Mutations in a minibinder against a sigma-70 family sigma factor

The target is a sigma-70 family RNA polymerase sigma factor from an unclassified Ekhidna, or possibly one domain of it.

Target sequence: MEISDEQLMSLVRAGQLDYLNELFHRYSKRIYNYFLKSTLERSDSDDLTQELFVRVMRYRNSYKEGRSVQFWIFQIARNMVKDHFRKMKVHRDQFNPVEVMPEVREEVDEGALENEKKLHLAMKKLPDEKRELLVLSKFQGMKYEQIAKLRNTTVSNIKVQVHRTIKELKDVYFEMSDDE

Starting binder sequence: GDDDDDELKEIKKFVKKLYEKAEKMLDKLLPKKKKNGDDDEDTEELEKLKEEIRKDMEEVKKRLDNRKAGDDKKIRKALMKLLKKVFKFMRLL

In silico complex, binder last:
């Protein structure tokens, strides 16, 4: 029988830190992909992923027994993304930031990847808050109830925001095709 | 006693155990024939990271053995930095 995430975290809280290794294996890839889609930078996403698990260990006693481990971990991750962008804004203001040069993307497999590349670029044009909403709901599969709790709002509001964001993404996506 | 002292020792013990498990796994995954530095910039990075982790563990041990009043925050910070490197090592596997 497989031990649940909540059981593992309870053991970690009880001082059996070795069980954190199993949580790392279960979440490491999902967390990296969340950071990658949120920050759009591989280097930052690596660093944030490592730091997230350090924070899971460091703040293990703030996890409340019986609560969703997935919710708690992504709450930490979401806060880290917000802090990451706040630090970037302060840094740029402090140093009269130079315009970030467009990064040349590495070659990828040809063919069907054109739509994936176009979707990625369209996602990049969304405001951070709207991009996060799609990342949580569509890529991470988080239930609207959990997202509503993260954003301190209602499920109905999340449903409306997702609908609007998908429409906006669609408009951006097809506008890029026309402008090509 | 001081609960912080016990916690720092437990964290160090966990980090060491975690790294040793990851290092053992690396030994099983590496091709035995191919030398680590050929087409393997990833392997070279792993070897560099191994050395950094070993040095940091030795430093943390030294600081814990010789700690003075007020050192606990600095030692905790060093332990968290070390744990971060161990998680990086595990991701590169």
């Amino acid at each position: 029988m497989e031990i649940s995430d909540e059981q593992l975290m309870s053991l970690v809280r009880a001082g059996q830190l070795d069980y954190l290794n199993e949580l790392f294996h279960r979440y490491s890839k999902r967390i990296y992909n969340y950071f990658l889609k949120s920050t759009l930078e591989r280097s930052d996403s690596d660093d944030l992923t490592q730091e997230l698990f350090v924070r899971v260990m460091r703040y293990r006693n703030s996890y409340k027994e019986g609560r969703s481990v997935q919710f708690w971990i992504f709450q930490i991750a979401r806060n880290m993304v917000k802090d990451h962008f706040r630090k970037m804004k302060v840094h740029r203001d402090q140093f009269n930031p130079v315009e970030v040069m467009p990064e040349v993307r590495e070659e990828v497999d040809e063919g069907a990847l054109e739509n994936e590349k176009k979707l990625h670029l369209a996602m990049k044009k969304l405001p951070d808050e709207k991009r996060e909403l799609l990342v949580l709901s569509k890529f991470q599969g988080m239930k609207y109830e959990q997202i509503a709790k993260l954003r301190n709002t209602t499920v109905s509001n999340i449903k409306v925001q997702v609908h609007r964001t998908i429409k906006e993404l669609k408009d951006v996506y097809f506008e890029m095709s026309d402008d090509e | 006693g001081d609960d912080d002292d016990d916690e720092l020792k437990e964290i160090k013990k966990f980090v060491k155990k975690l790294y040793e498990k990851a290092e053992k796994m690396l030994d099983k995954l590496l091709p035995k024939k191919k030398k680590n530095g050929d087409d393997d910039e990833d392997t070279e990075e792993l070897e560099k990271l191994k050395e950094e982790i070993r040095k940091d563990m030795e430093e943390v041990k030294k600081r814990l053995d010789n700690r003075k009043a007020g050192d606990d925050k600095k030692i905790r910070k060093a332990l968290m930095k070390l744990l971060k490197k161990v998680f990086k090592f595990m991701r590169l596997l």

All structures here are predicted, and every statement about binding rests on computed assessments of their interfaces, not on measurement.

1. The first design mutates the binder from E to A at position 7, K to R at position 88 and R to K at position 91, and predicted affinity falls sharply. In the starting design, E7 on helix 1 forms a salt bridge with target R60. On helix 3, K88 lies against target Q50, while R91 touches target F24 and Y32 and pairs with D46. Alanine cannot form a salt bridge, and swapping lysine and arginine preserves charge but alters reach. The mutant cannot be placed reliably on the target, and the three effects cannot be separated.

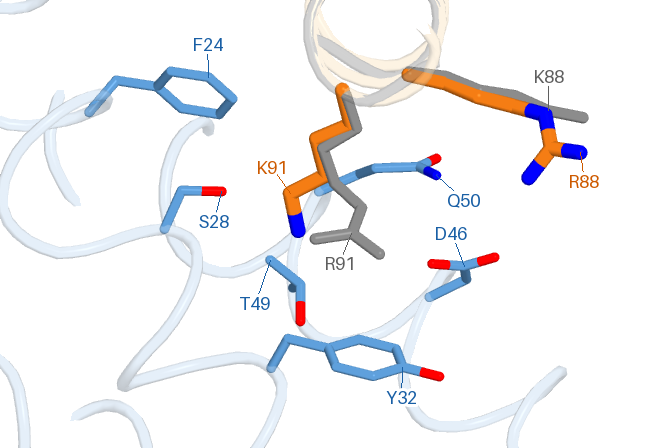
Binder mutations R91K and K88R, overlaid on the earlier pose near target F24, Y32, D46 and Q50, with old side chains in gray, new ones in orange and target residues in blue. The close-ups each come from a single predicted structure, whose polar contacts are dashed; some don't hold up in repeat predictions, and the text doesn't count them.

2. Changing F to L at position 14 is predicted to weaken binding. The binder's F14 ring, on helix 1, rests on target L17, D18, L20 and M57, a largely hydrophobic patch. Leucine may cover it less well in this setting, although the mutant's pose is too uncertain to confirm that. The starting design remains the current lead.

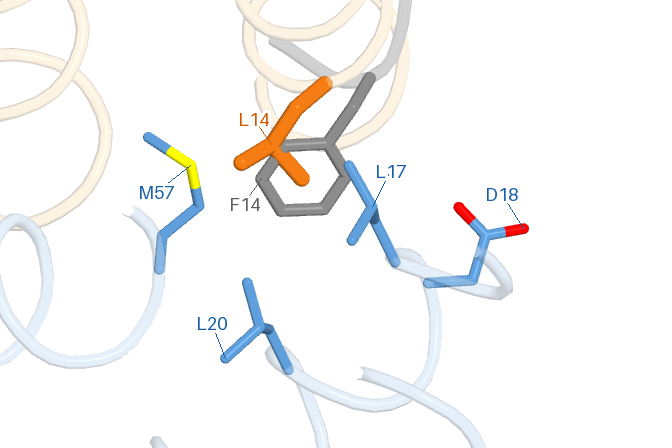
Binder mutation F14L beside target L17, D18, L20 and M57.

3. With K to R at position 21, the modelled interface deteriorates. The binder's lysine, also on helix 1, only grazes target N21, and arginine retains its charge. No dependable pose emerges for the mutant, and so marginal a contact does not explain the loss.

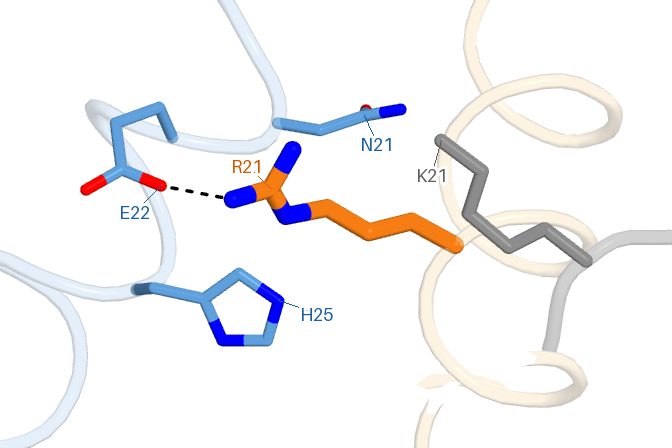
Binder mutation K21R near target N21, E22 and H25.

4. M to E at position 80 is predicted to strengthen binding greatly. The methionine, on helix 3, lies against target V54 and M57. Glutamate keeps the V54 contact and gives up M57, but it now lies along target R58 and forms a salt bridge with it. Binder K84 also gains packing against target E51. The likely lesson is that a position at the charged rim of a hydrophobic patch can be better served by a complementary charge than by a nonpolar side chain. This design becomes the current lead.

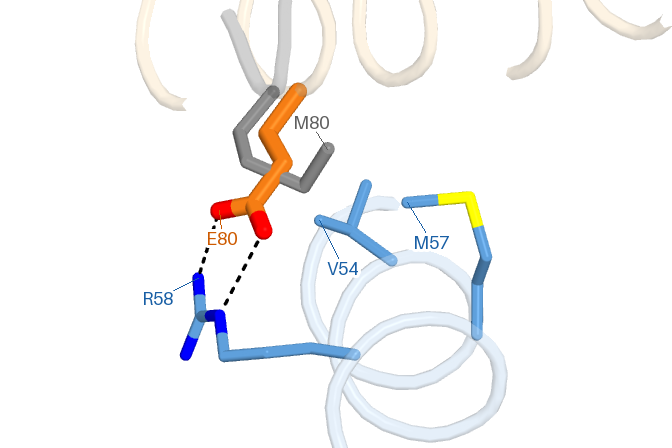
Binder mutation M80E with target V54, M57 and R58.

5. The next design combines E to K at position 10, L to Y at position 18 and K to R at position 21, and is computed to be unfavorable. The binder's Y18 adds a hydrogen bond to the contact that leucine makes with target N21, while its R21 still only brushes that residue. Binder K10 sits more firmly on target L17 than the glutamate does, but brings a positive charge close to target R60. Elsewhere, binder F87 gains contact with target L20, and E80 stops packing against target R58. Charge repulsion may contribute to the loss, though it is not tested alone.

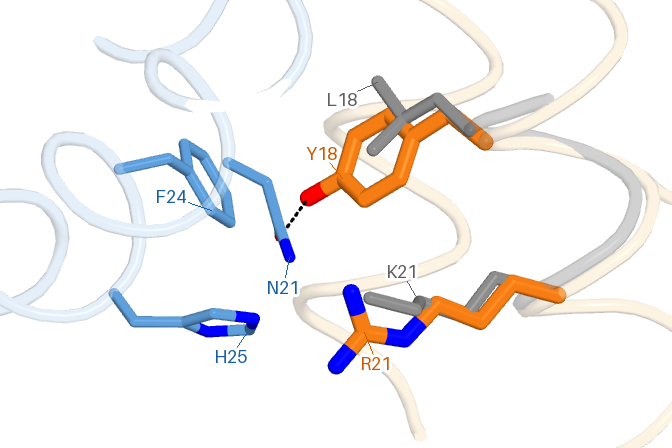
Binder mutations L18Y and K21R near target N21, F24 and H25.

6. Predicted affinity drops steeply with I to K at position 11, K to Y at position 17 and E to I at position 80. In the current lead, I11 covers target M57, K17 pairs with target D18, and E80 pairs with target R58. The mutations thus put a charge at a hydrophobic contact and remove the binder's half of two salt bridges. Any of these could be costly, and the prediction yields no trustworthy pose.

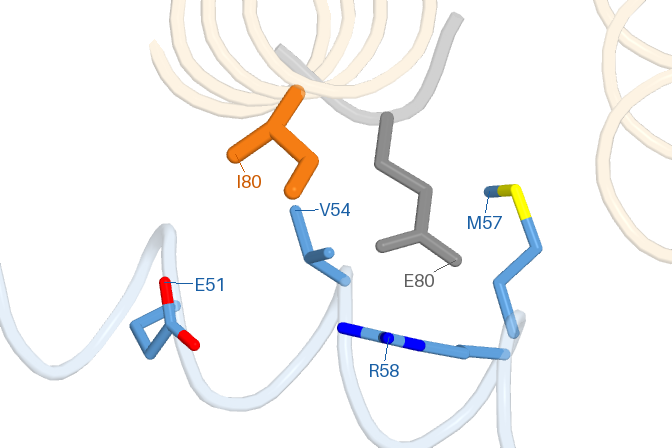
Binder mutation E80I beside target E51, V54, M57 and R58.

7. On its own, L to Y at position 18 makes the modelled interface deteriorate severely. The tyrosine touches target N21 just as the leucine does, this time without a hydrogen bond, and binder E80 again loses its packing on target R58. The larger ring appears to gain nothing in this background, but these small changes do not account for the size of the decline.

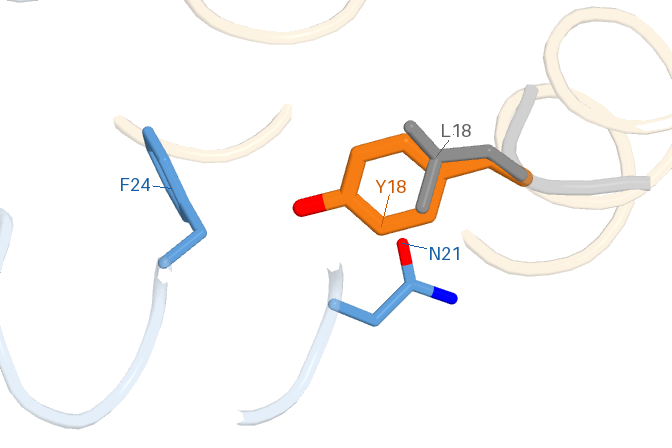
Binder mutation L18Y next to target N21 and F24.

8. Together, K to M at position 17, F to E at position 87 and R to Q at position 91 are computed to be highly unfavorable. The current lead's F87 sits among target F24, Q50, F53 and V54, mostly nonpolar surroundings that would poorly accommodate a carboxylate. The other two mutations remove the positive charges that pair with target D18 and D46. With no reliable pose and three simultaneous mutations, these remain possible causes only. The design from paragraph 4 is still the current lead.

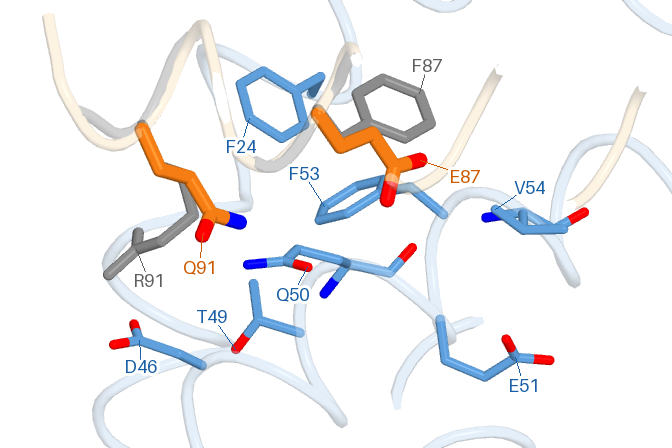
Binder mutations F87E and R91Q, superimposed on the earlier pose near target F24, D46, Q50, F53 and V54.

9. Predicted affinity rises with L to Y at position 18, K to R at position 21 and F to V at position 87. Binder V87 keeps target Q50 and F53, adds T49, and leaves F24 and V54. Binder Y18 now reaches target F24 as well as N21. Binder R21, in place of a glancing lysine, hydrogen-bonds to target N21, forms a salt bridge with E22 and lies against H25. Nearby, binder F14 trades target D18 for N21, and binder K13 pairs with target D18, although E10 also comes close to that like charge. On helix 3, K84 loses a salt bridge to target D47 and E80 loses packing on target R58. The first two mutations are each unfavorable alone, so context evidently matters. Perhaps the smaller valine frees room for tyrosine at target F24, but valine is never tested by itself. All three mutations carry forward in the new current lead.

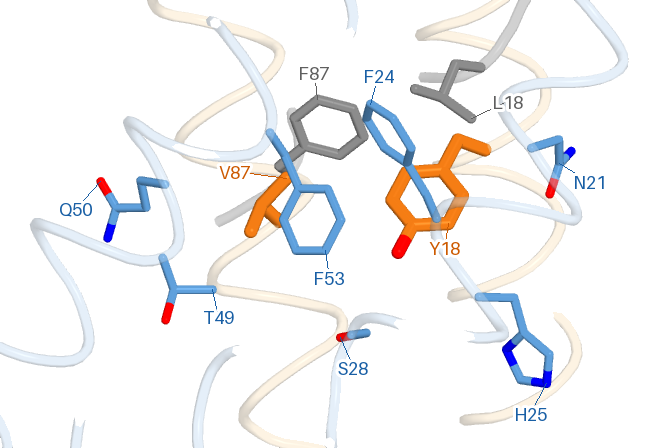
Binder mutations F87V and L18Y with target N21, F24, T49, Q50 and F53.

10. K to V at position 84 is predicted to weaken binding substantially. The lysine, on helix 3, runs along target Q50 and V54 and ends in a salt bridge with E51, whereas valine reaches only Q50. Binder K88 also loses both its packing and its salt bridge with target D46. Length and positive charge both seem useful here, and removing them may unsettle the next helical turn.

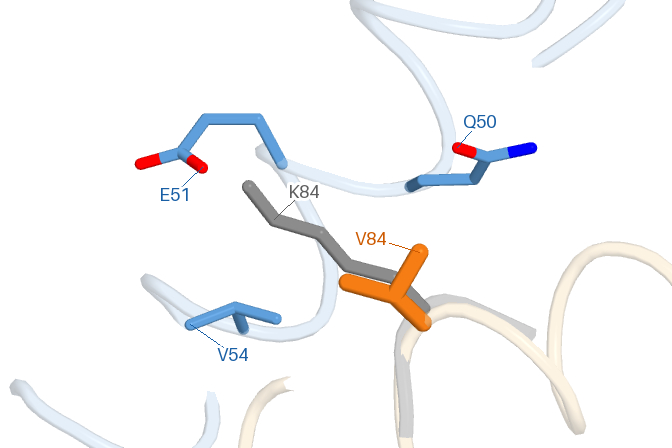
Binder mutation K84V beside target Q50, E51 and V54.

11. Mutating E to M at position 10 leaves predicted affinity essentially unchanged. Both side chains touch target L17, and methionine removes the negative charge near target D18. That apparent repulsion therefore seems to cost little, and the current lead keeps E10.

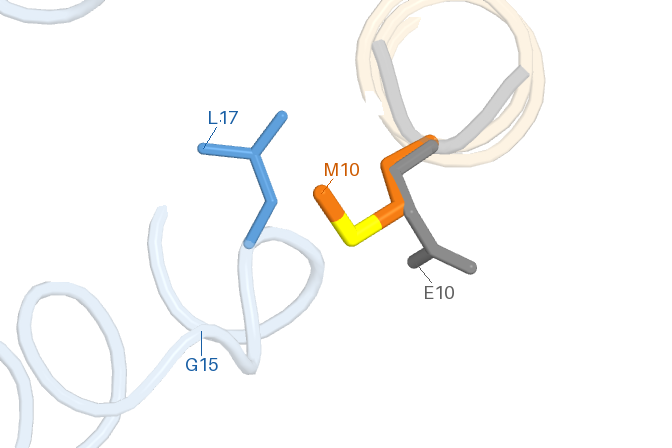
Binder mutation E10M near target G15 and L17.

12. The modelled interface deteriorates greatly with K to Q at position 17, E to A at position 80 and L to M at position 83. The current lead's K17 pairs with target D18 and makes a backbone hydrogen bond with target N21, its E80 pairs with target R58, and its L83 fits against target F24, V54 and M57. As in design 6, the charges at positions 17 and 80 vanish together and the pose is uncertain. Their loss is a plausible cause, but the methionine may share responsibility.

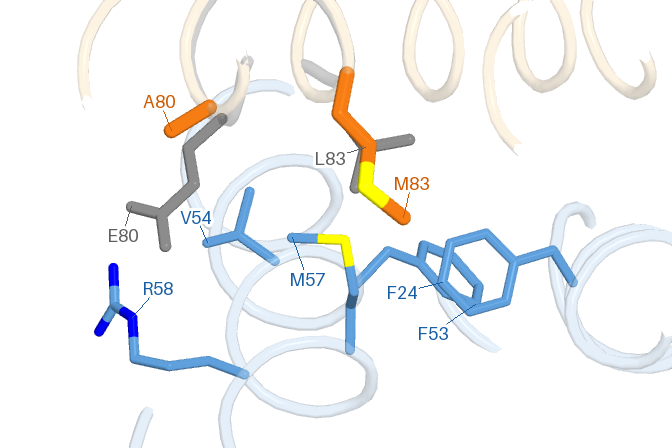
Binder mutations L83M and E80A, placed on the earlier pose among target F24, V54, M57 and R58.

13. A design with F to V at position 14, Y to I at position 18 and K to H at position 88 is computed to be about neutral. Binder V14 keeps target L17 but no longer reaches L20, N21, F24 or M57, and binder H88 keeps target Q50 but loses D46. The binder's K13 salt bridge to target D18 disappears, as do the hydrogen bonds from its K17 and R21 to target N21. In return, binder I18 retains target N21 and F24 and adds a backbone hydrogen bond with H25, which binder M90 now touches too. The contacts do not readily explain why so many losses are tolerated, but neither aromatic ring appears indispensable. The current lead is retained.

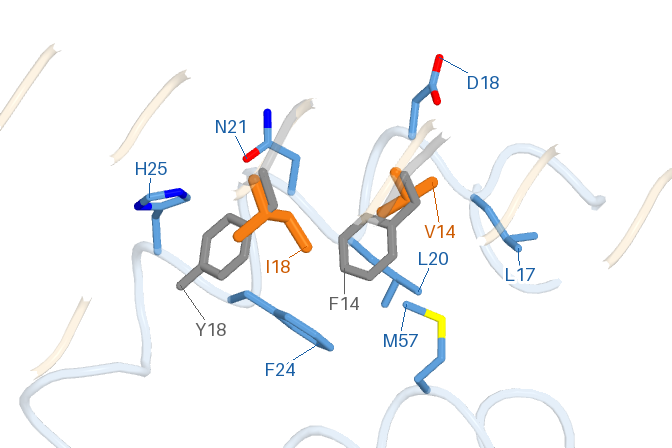
Binder mutations F14V and Y18I with target L17, L20, N21, F24, H25 and M57.

14. Predicted affinity falls a long way with K to W at position 17. Tryptophan lies against target D18 and N21, but the lysine's salt bridge and backbone hydrogen bond are gone. Binder K13 also loses its pairing with target D18, and binder R21 lets go of target E22 and H25. A bulky neutral ring seems to disrupt this polar network. The result agrees with the other designs that remove this lysine, and here the mutation is isolated.

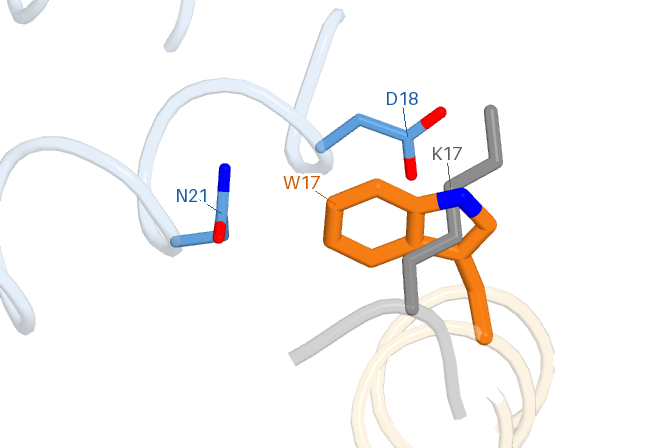
Binder mutation K17W against target D18 and N21.

15. Y to H at position 18 is predicted to weaken binding. Histidine still touches target N21 and F24 and gains a hydrogen bond to N21, while binder K17 and R21 lose theirs to the same residue. Binder E10 is no longer close to target D18. The new bond may come at the expense of its neighbors, and a more polar ring may suit target F24 less well. Design 13 loses the same two bonds without a net penalty, however, so their loss is not a full explanation.

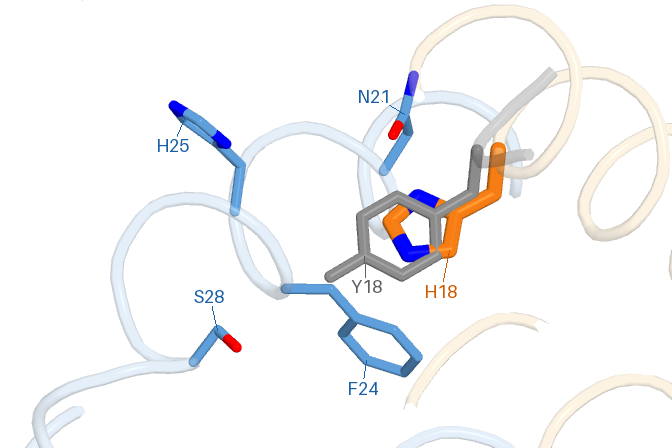
Binder mutation Y18H near target N21, F24, H25 and S28.

The best design overall is design 9, which differs from the start by L to Y at position 18, K to R at position 21, M to E at position 80 and F to V at position 87. Its interface is modelled with confidence, and it is predicted to bind far more strongly than the starting design.

Final binder sequence: GDDDDDELKEIKKFVKKYYERAEKMLDKLLPKKKKNGDDDEDTEELEKLKEEIRKDMEEVKKRLDNRKAGDDKKIRKALEKLLKKVVKFMRLL

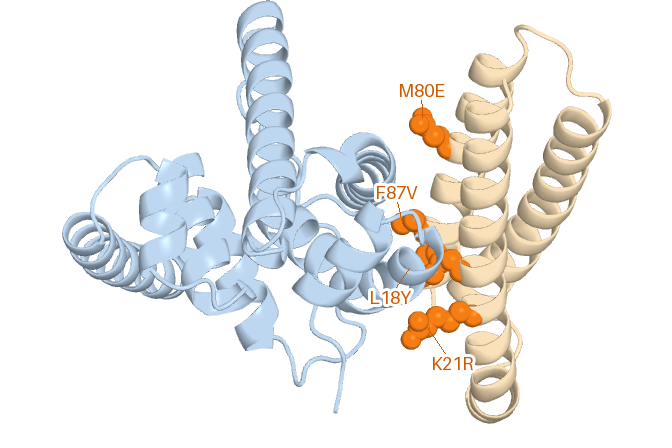
The whole final complex, with the target in pale blue, the binder in pale orange and the side chains that differ from the start as orange spheres.

For this target, the predictions favor a hydrophobic center bordered by complementary charges, presented by binder helices 1 and 3. Nonpolar side chains at binder positions 11, 14, 83 and 87 cover target L17, L20, F24, F53, V54 and M57. Position 18 accepts tyrosine or, alongside other mutations, isoleucine against target F24. Y18 and R21 are favored in the combination that includes V87, but not singly in the earlier backgrounds.

At the rim, single mutations give the clearest support to binder E80 facing target R58, K17 facing target D18, and K84 facing target E51. Binder E7 and R91 pair with target R60 and D46, although neither is tested alone, and position 10 tolerates either glutamate or methionine. The predictions argue against replacing K17 or K84 with uncharged residues, against histidine at position 18 and, less directly, against charges at positions 11 and 87. They also caution against judging a mutation by one added contact, since its effect can depend on the residues around it.